# An antibody Fv against a Crenobacter heavy-metal-associated domain

The surface covered by the binder lay across two helices and their adjoining loops in a heavy-metal-associated domain-containing protein from Crenobacter. It mixed acidic side chains with glycines, alanines, cysteines and a phenylalanine.

Target sequence: MQKMILQVAGMSCGGCAAGVTRAVEALDGVHKVTVDLASGRVEVEYDGALPERELVAEAISDAGFEVVG

Starting antibody Fv: VH: EVQLVESGGGLVQPGGSLRLSCAASGFDIDIGFMHWVRQAPGKGLEWVASIFMILDATYYADSVKGRFTISADTSKNTAYLQMNSLRAEDTAVYYCARLGRRHSNYWGQGTLVTVSS VL: DIQMTQSPSSLSASVGDRVTITCRASQRLGPGSKLAWYQQKPGKAPKLLIYSATRLQSGVPSRFSGSRSGTDFTLTISSLQPEDFATYYCQQQSFRSPVTFGQGTKVEIK

Co-folded model of the target and the binder:
């Protein structure tokens, strides 16, 4: 199980975390998404090959939040 | 599979009102943005309004601020544009759109609003 | 607010020509910004050609390409085809800012 960490700005509420989670979970191969609202940290667990980081960042951006790192 | 269908356009006199609807299918409008974009005859594209449902945030072009209200009903997966105090310069085809990247970019067919005496 | 200044407003070209259209943003776009190019034919909704400034949308011919240099964004059609006579728009949305479109470029047959 591989993990990817992204830093996301603009998440201010539980609904924001849920929105990010749903957007990223829709990607093939995503096993689990963990969002820490306080830090803006998003952890994505994948089963199999390393995901394209940009694909994950694209999904988060389309959900209305900003990937900063 | 994804579809956006606008309705509610028509002919209205200056000072009148119309309410446009944008019924979405194949995706959930409560994630990300929904937009209204208009195009006057022979002119370019003009952004009008946006709604971001998660934060209940709305945004308007200066040209429509105070006259137009964007809203949504997530139970019907539908966005709305309430247009009040209409002027001749509001005459345009109104599109609803999802302006995301790659798989999140969709436009409706447009609905014509004509404001004329 | 970010303004997009698109040029030229129109151009005439022949089939087979290389066509270049430019948009300039009034300020630097940040990471995650949505810079797109659209094609629109009369009576139709705009069609996405390029997203994220340089990425080709699925189903769009490879003769279309996008590039960026600082605040300048370019759409190139490497060999113009009869179906490419249309109006082209750039569009941006930075995080939670208003959406802005360029003024459009009408590409006409010479």

All structures and binding outcomes here were computed, and none was measured. Numbering is sequential along each chain, and residues marked heavy or light belong to the binder. Each trial was compared with the working design, the best so far, and its substitutions were carried forward only where stated.

## The rim around target Asp62 and Gly64

Trial 1 made heavy F33L + light R55V. Heavy Phe33 had rested on target Gly64, while light Arg55 had no stable partner. The variant was predicted to engage the target about as strongly as the working design did. Heavy Leu33 only grazed target Asp62 and light Val55 stayed free, suggesting that the ring was dispensable.

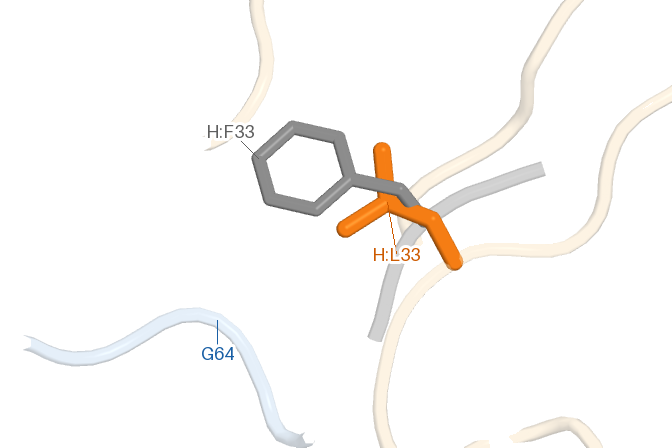
Heavy F33L is shown by target Gly64, with the old side chain gray, the new one orange and the target blue. Here and below, any dashes link polar atoms that lie close in one sampled model; the text counts only contacts that most of the models share.

Trial 2, heavy I31L + light R96S, replaced an isoleucine lying against target Arg22 and an arginine hydrogen-bonded to the backbone of target Gly10. The pair was expected to weaken binding. No reliable pose emerged, so neither substitution could be singled out.

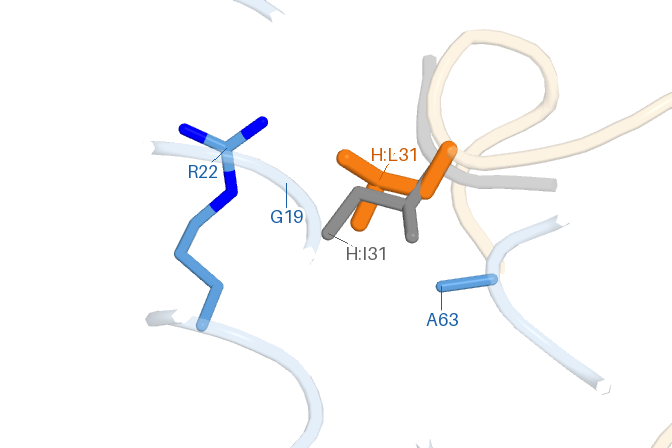
Heavy I31L is shown with target Gly19, Arg22 and Ala63.

Trial 3 made heavy G32V + R101N. The glycine had brushed target Asp62 and Ala63, and the arginine's backbone had hydrogen-bonded to that aspartate. The modelled grip was looser than before, and the pose was uncertain. Valine may have crowded the loop, although its effect was not isolated.

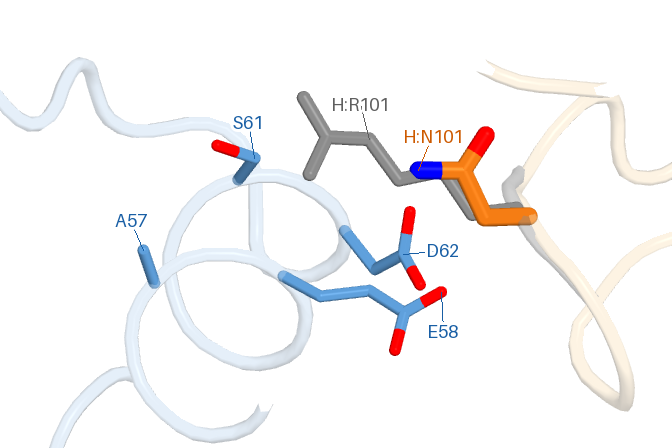
Heavy R101N is overlaid on the earlier pose near target Ala57, Glu58, Ser61 and Asp62.

Trial 4, heavy F33W + light G32E, changed the ring on target Gly64 and a glycine skimming target Ser61. Predicted engagement was about as strong as the working design's. Light Glu32 lay against target Glu66, but the tryptophan made only glancing contacts and light Phe95 left target Gly64, perhaps an even trade.

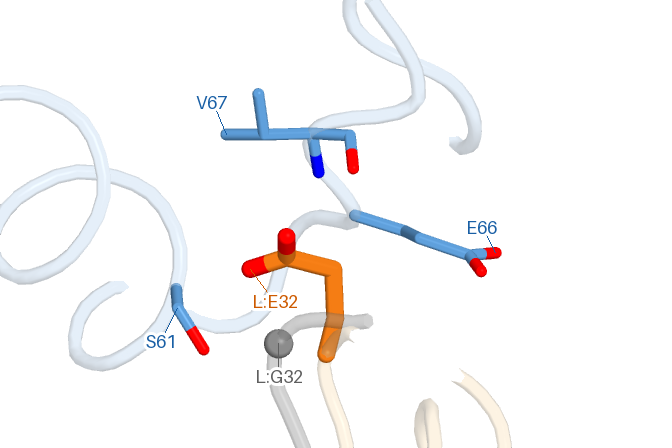
Light G32E is shown with target Ser61, Glu66 and Val67.

Trial 5, heavy R101G + light K34R, altered two partners of target Asp62, held by a backbone hydrogen bond and a salt bridge respectively. Binding was expected to stay much the same. Both interactions survived, and light Arg34 also met target Glu58. The backbone bond from heavy position 101 apparently needed no side chain.

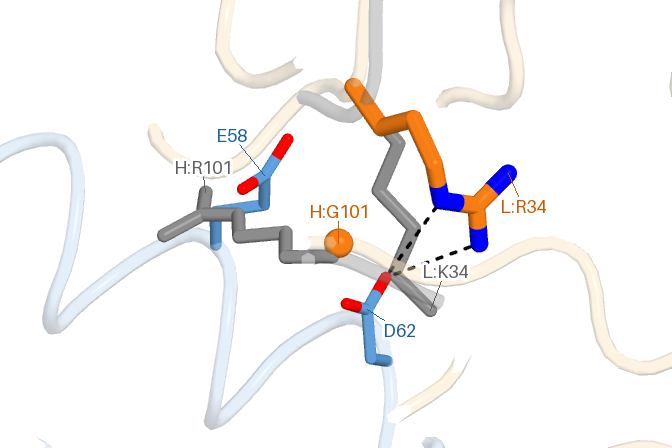
Heavy R101G + light K34R are shown by target Glu58 and Asp62, with the old binder overlaid on the new pose.

## The patch around target Phe65

Trial 6, heavy L55Y, replaced a leucine that grazed target Ser12 and Cys16. The predicted grip was looser than before. With no dependable pose, contacts could not explain the loss, though the larger ring may have fitted poorly in these surroundings.

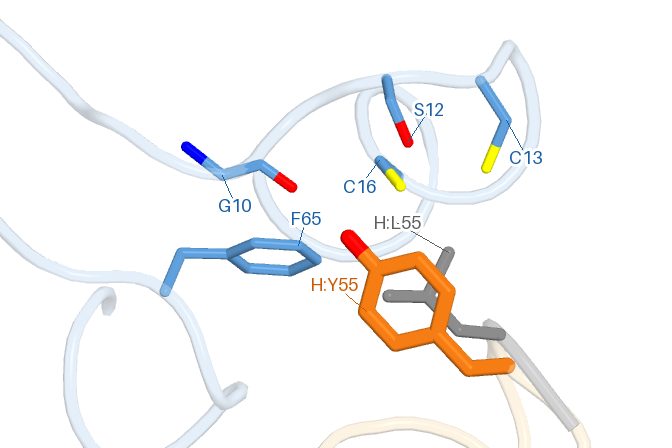
Heavy L55Y is shown with target Gly10, Ser12, Cys13, Cys16 and Phe65.

Trial 7 made light R55F + F95L. The arginine had no lasting contact, whereas light Phe95 covered target Gly64, Phe65 and Glu66. The variant was computed to engage about as strongly as the working design. Leucine kept the first two contacts, and light Phe55 brushed target Glu54. A smaller hydrophobic group seemed adequate at light position 95.

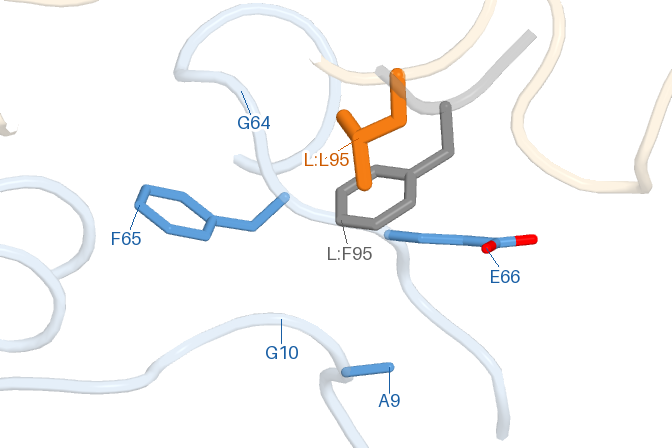
Light F95L is shown with target Ala9, Gly10, Gly64, Phe65 and Glu66.

Trial 8, heavy F33P + light Y51W, replaced the ring on target Gly64 and a framework tyrosine without a regular target partner. The prediction left binding essentially unchanged. Light Trp51 reached target Leu55, but proline scarcely met target Asp62 and heavy Arg101 lost its bond there, possibly cancelling the gain.

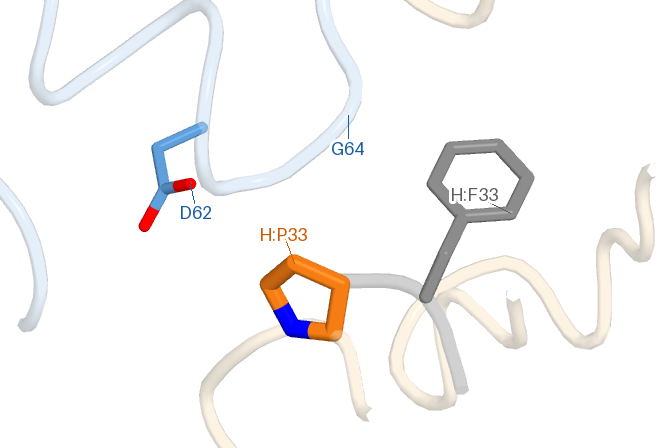
Heavy F33P is shown with target Asp62 and Gly64.

Trial 9, heavy F33L + I54Y, changed the same ring and an isoleucine resting on target Gly15, Cys16 and Phe65. The modelled grip was no appreciably tighter or looser than before. Leucine touched only lightly, and tyrosine covered the same residues as isoleucine, so its extra bulk seemed to add little.

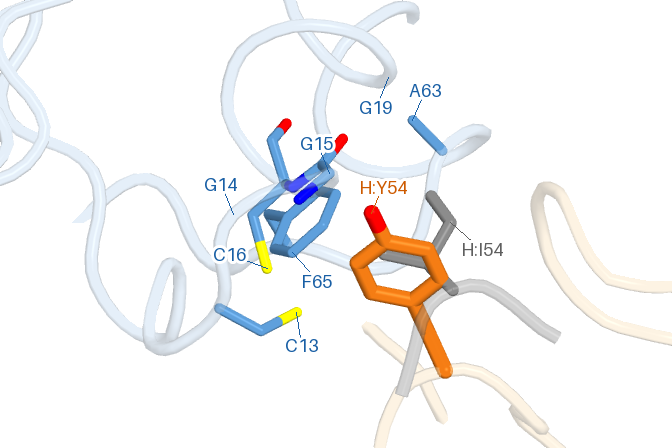
Heavy I54Y is shown with target residues including Gly15, Cys16 and Phe65.

## The backbone at target Gly64 and the acidic helix

Trial 10 made heavy F52N + R101S. The phenylalanine had covered target Ala63, Gly64 and Phe65, and the arginine's backbone had bonded to target Asp62. The variant was predicted to engage more strongly than the working design, and replaced it. Heavy Asn52 hydrogen-bonded to the backbone of target Gly64, while heavy Ser101 kept the backbone bond and added a hydrogen bond to target Glu58. Heavy Gly32 and target Ala63 also paired backbones. Small polar side chains plausibly suited this exposed backbone and acidic surface, but the credit could not be divided.

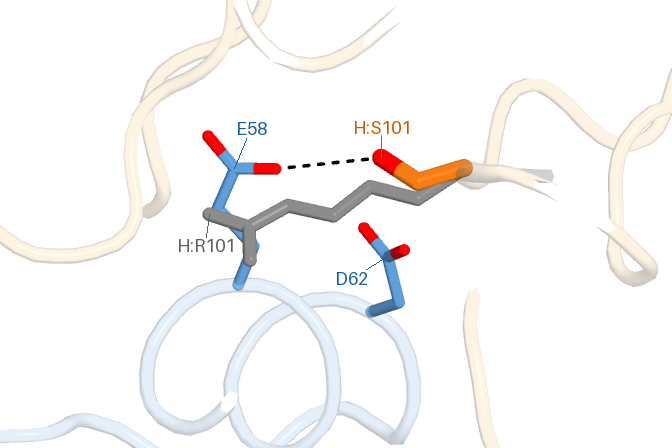
Heavy R101S is shown by target Glu58 and Asp62, with the old binder overlaid on the new pose.

Trial 11, heavy R102P + light S52L, replaced an arginine salt-bridged to target Asp28 and a serine hydrogen-bonded to target Glu58. Binding was expected to change little. Proline made no lasting contact, but leucine lay against target Glu54 and Glu58, and light Lys34 formed a salt bridge with the latter, perhaps compensating.

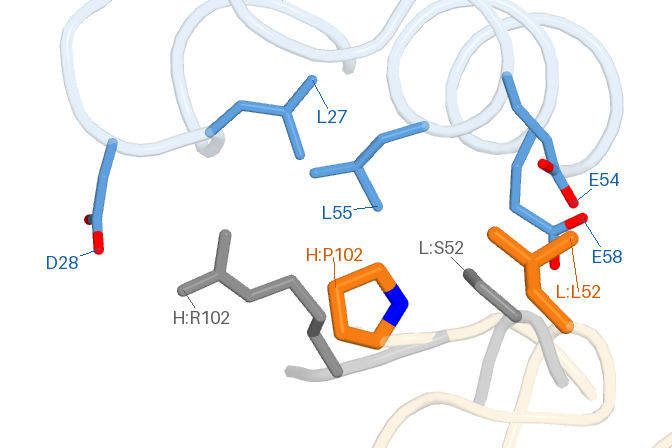
Light S52L + heavy R102P are shown with target Leu27, Asp28, Glu54, Leu55 and Glu58.

Trial 12 made light G32R + F95M. The glycine had skimmed target Ala57, Glu58 and Ser61, and the phenylalanine had covered target Gly64 through Glu66. The computed grip was about as tight as before. In a shifted pose, methionine kept only target Glu66. Light Arg32 formed a salt bridge with target Glu54 but approached target Arg53, so repulsion may have offset attraction.

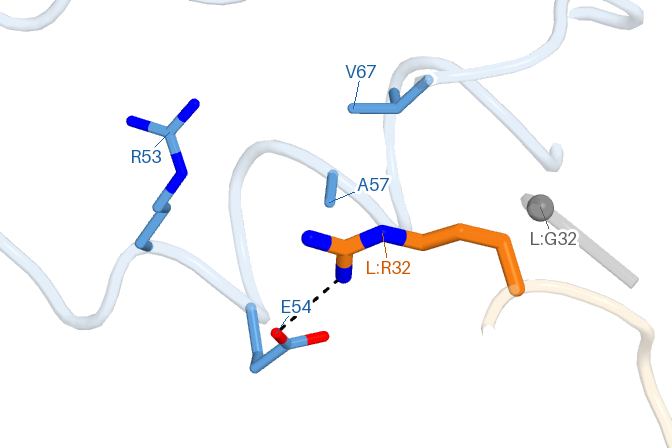
Light G32R is shown by target Arg53, Glu54, Ala57 and Val67, with the old binder overlaid on the new pose.

## The heavy loops near target Cys13 and Arg22

Trial 13 made heavy M53T + L55Y. The methionine had no stable target contact, and the leucine now grazed target Gly64. The variant was predicted to engage more strongly than the working design, and both substitutions were kept. The pose shifted, with heavy Tyr55 lying against target Cys13, Gly64 and Phe65 and hydrogen-bonding to the glycine's backbone. Heavy Asn52 switched to the backbone of target Ala63, heavy Asp30 and Ile31 engaged target Arg22, and heavy Thr53 stayed free. The same tyrosine had fared worse in trial 6. The smaller heavy Asn52 may have made room for it, although the threonine could also have contributed.

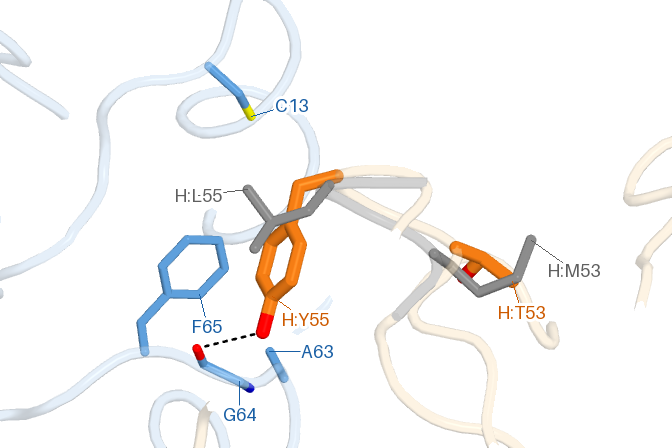
Heavy M53T + L55Y are shown by target Cys13, Ala63, Gly64 and Phe65, with the old binder overlaid on the new pose.

Trial 14, heavy I31L + G100I, replaced an isoleucine against target Arg22 and Ala23 and a glycine brushing target Asp62. The pair was expected to weaken binding greatly, and no trustworthy pose was found. Heavy I31L had now featured in two losses, though never alone, and bulk in place of glycine might also have distorted CDR-H3.

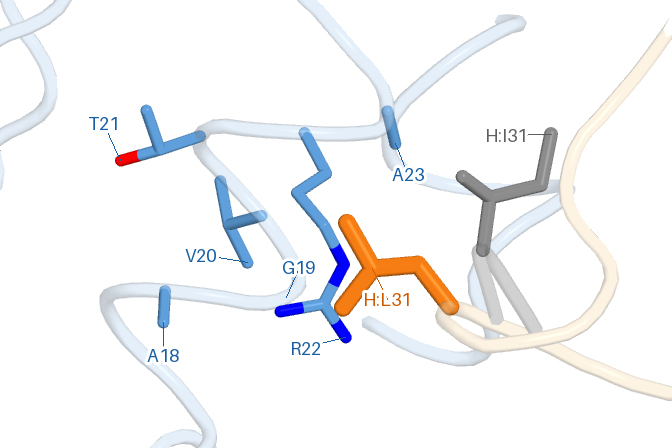
Heavy I31L is overlaid on the earlier pose beside target Ala18 through Ala23.

Trial 15, heavy Y55I, replaced the tyrosine spanning target Cys13, Gly64 and Phe65. The predicted grip was far looser than before. Isoleucine retained only target Phe65, and the pose shifted, parting heavy Ile31 from target Arg22. This single substitution suggested that tyrosine's broad ring and hydrogen bond anchored the arrangement.

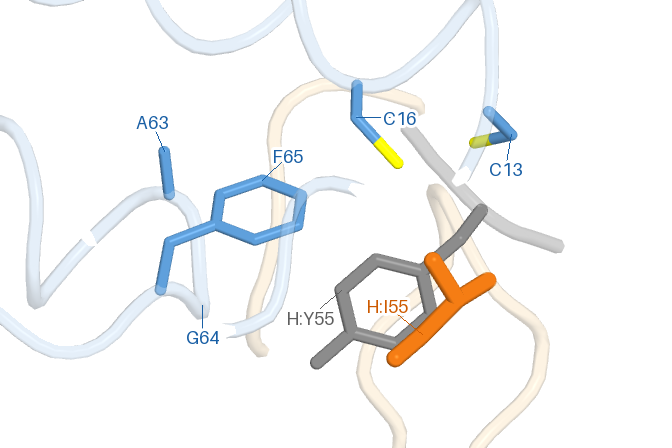
Heavy Y55I is shown with target Cys13, Cys16, Ala63, Gly64 and Phe65.

## The helix end at target Asp62 and Ala63

Trial 16, light Q93Y, replaced a glutamine with no persistent target contact. The variant was computed to engage more strongly than the working design, and was carried forward. The tyrosine merely grazed target Asp62, and light Lys34 left target Ser61, so the contacts did not explain the gain.

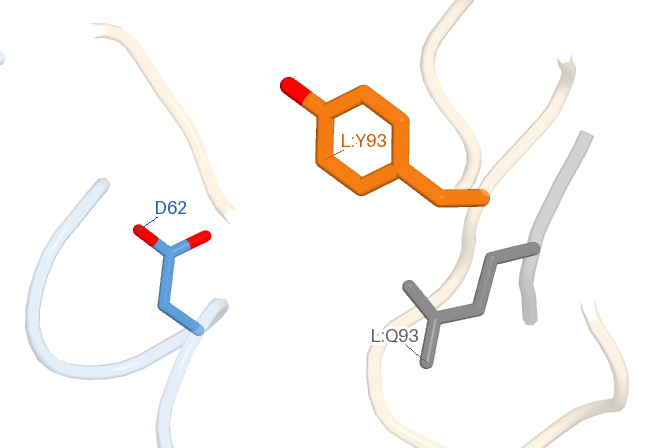
Light Q93Y is shown beside target Asp62.

Trial 17, heavy F33W + H103L, changed residues resting on target Gly64 and Leu55 respectively. The pair was expected to strengthen binding, and joined the working design. Both new side chains kept those partners, while heavy Ser104 gained a hydrogen bond to target Asp62 and heavy Ser101 lost one. Leucine may have better matched its nonpolar partner. Tryptophan had brought no net gain in trial 4's pairing, and its share here remained unclear.

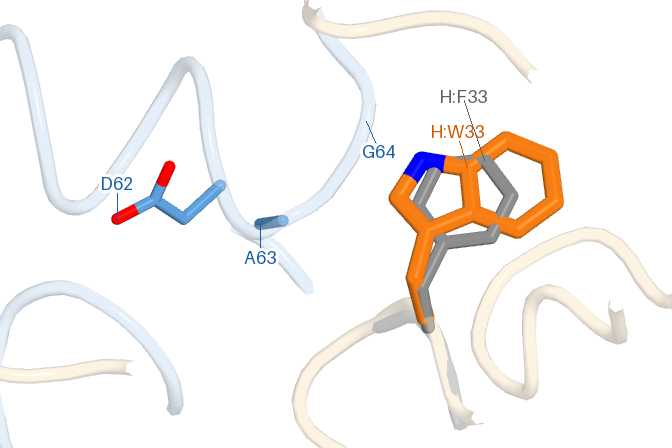
Heavy F33W is shown with target Asp62, Ala63 and Gly64.

Trial 18, heavy N52Y + light Y93R, replaced the asparagine bonded to the backbone of target Ala63 and the tyrosine grazing target Asp62. The modelled grip was far looser than before, with no credible pose. A ring at heavy position 52 may have crowded heavy Tyr55, consistent with trial 6, but the new arginine could also have been responsible.

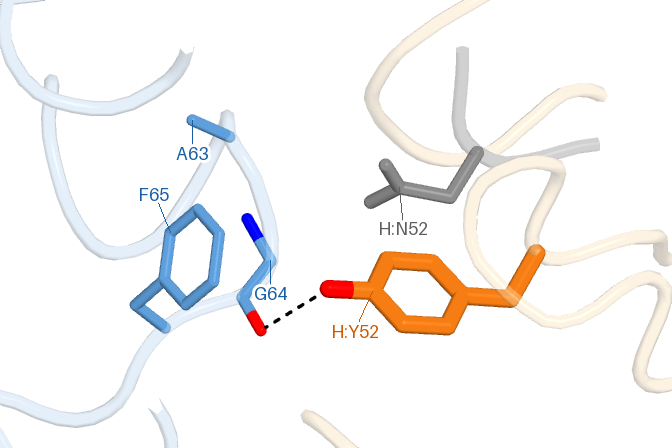
Heavy N52Y is shown with target Ala63, Gly64 and Phe65.

## The interface as a whole

The best design came from trial 17 and was predicted to bind far better than the start. It carried heavy F33W + F52N + M53T + L55Y + R101S + H103L and light Q93Y.

Final sequence: VH: EVQLVESGGGLVQPGGSLRLSCAASGFDIDIGWMHWVRQAPGKGLEWVASINTIYDATYYADSVKGRFTISADTSKNTAYLQMNSLRAEDTAVYYCARLGSRLSNYWGQGTLVTVSS VL: DIQMTQSPSSLSASVGDRVTITCRASQRLGPGSKLAWYQQKPGKAPKLLIYSATRLQSGVPSRFSGSRSGTDFTLTISSLQPEDFATYYCQQYSFRSPVTFGQGTKVEIK

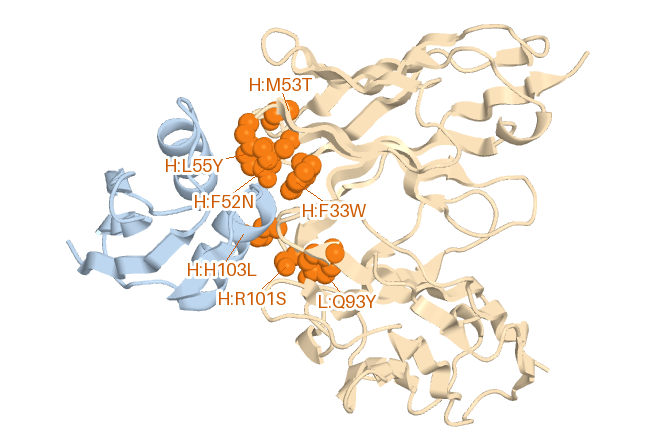
The final complex is shown with the target pale blue, the binder pale orange and the changed side chains as orange spheres.

The predictions favored a binder that hydrogen-bonded to the target backbone from Asp62 to Gly64, using heavy Arg98, a small polar residue at heavy position 52 and, alongside that asparagine, tyrosine at heavy position 55. Hydrophobic packing surrounded these bonds, with heavy Ile31 on target Arg22 and Ala23, heavy Trp33 on target Gly64, and heavy Ile54 and light Phe95 on target Phe65. The last three binder positions tolerated other side chains in earlier designs. Tyrosine was also preferred at light position 93, for unclear reasons.

Along the acidic helix, the favored design placed heavy Ser101 and Ser104 at target Asp62, nonpolar heavy Leu103 on target Leu55, and heavy Arg102 and light Arg55 against target glutamates. The predictions argued against trading heavy Tyr55 for isoleucine or combining it with an aromatic residue at heavy position 52. More tentatively, since these were tested only in pairs, they disfavored leucine at heavy position 31, branched replacements for heavy Gly32 and Gly100, and arginine at light position 93.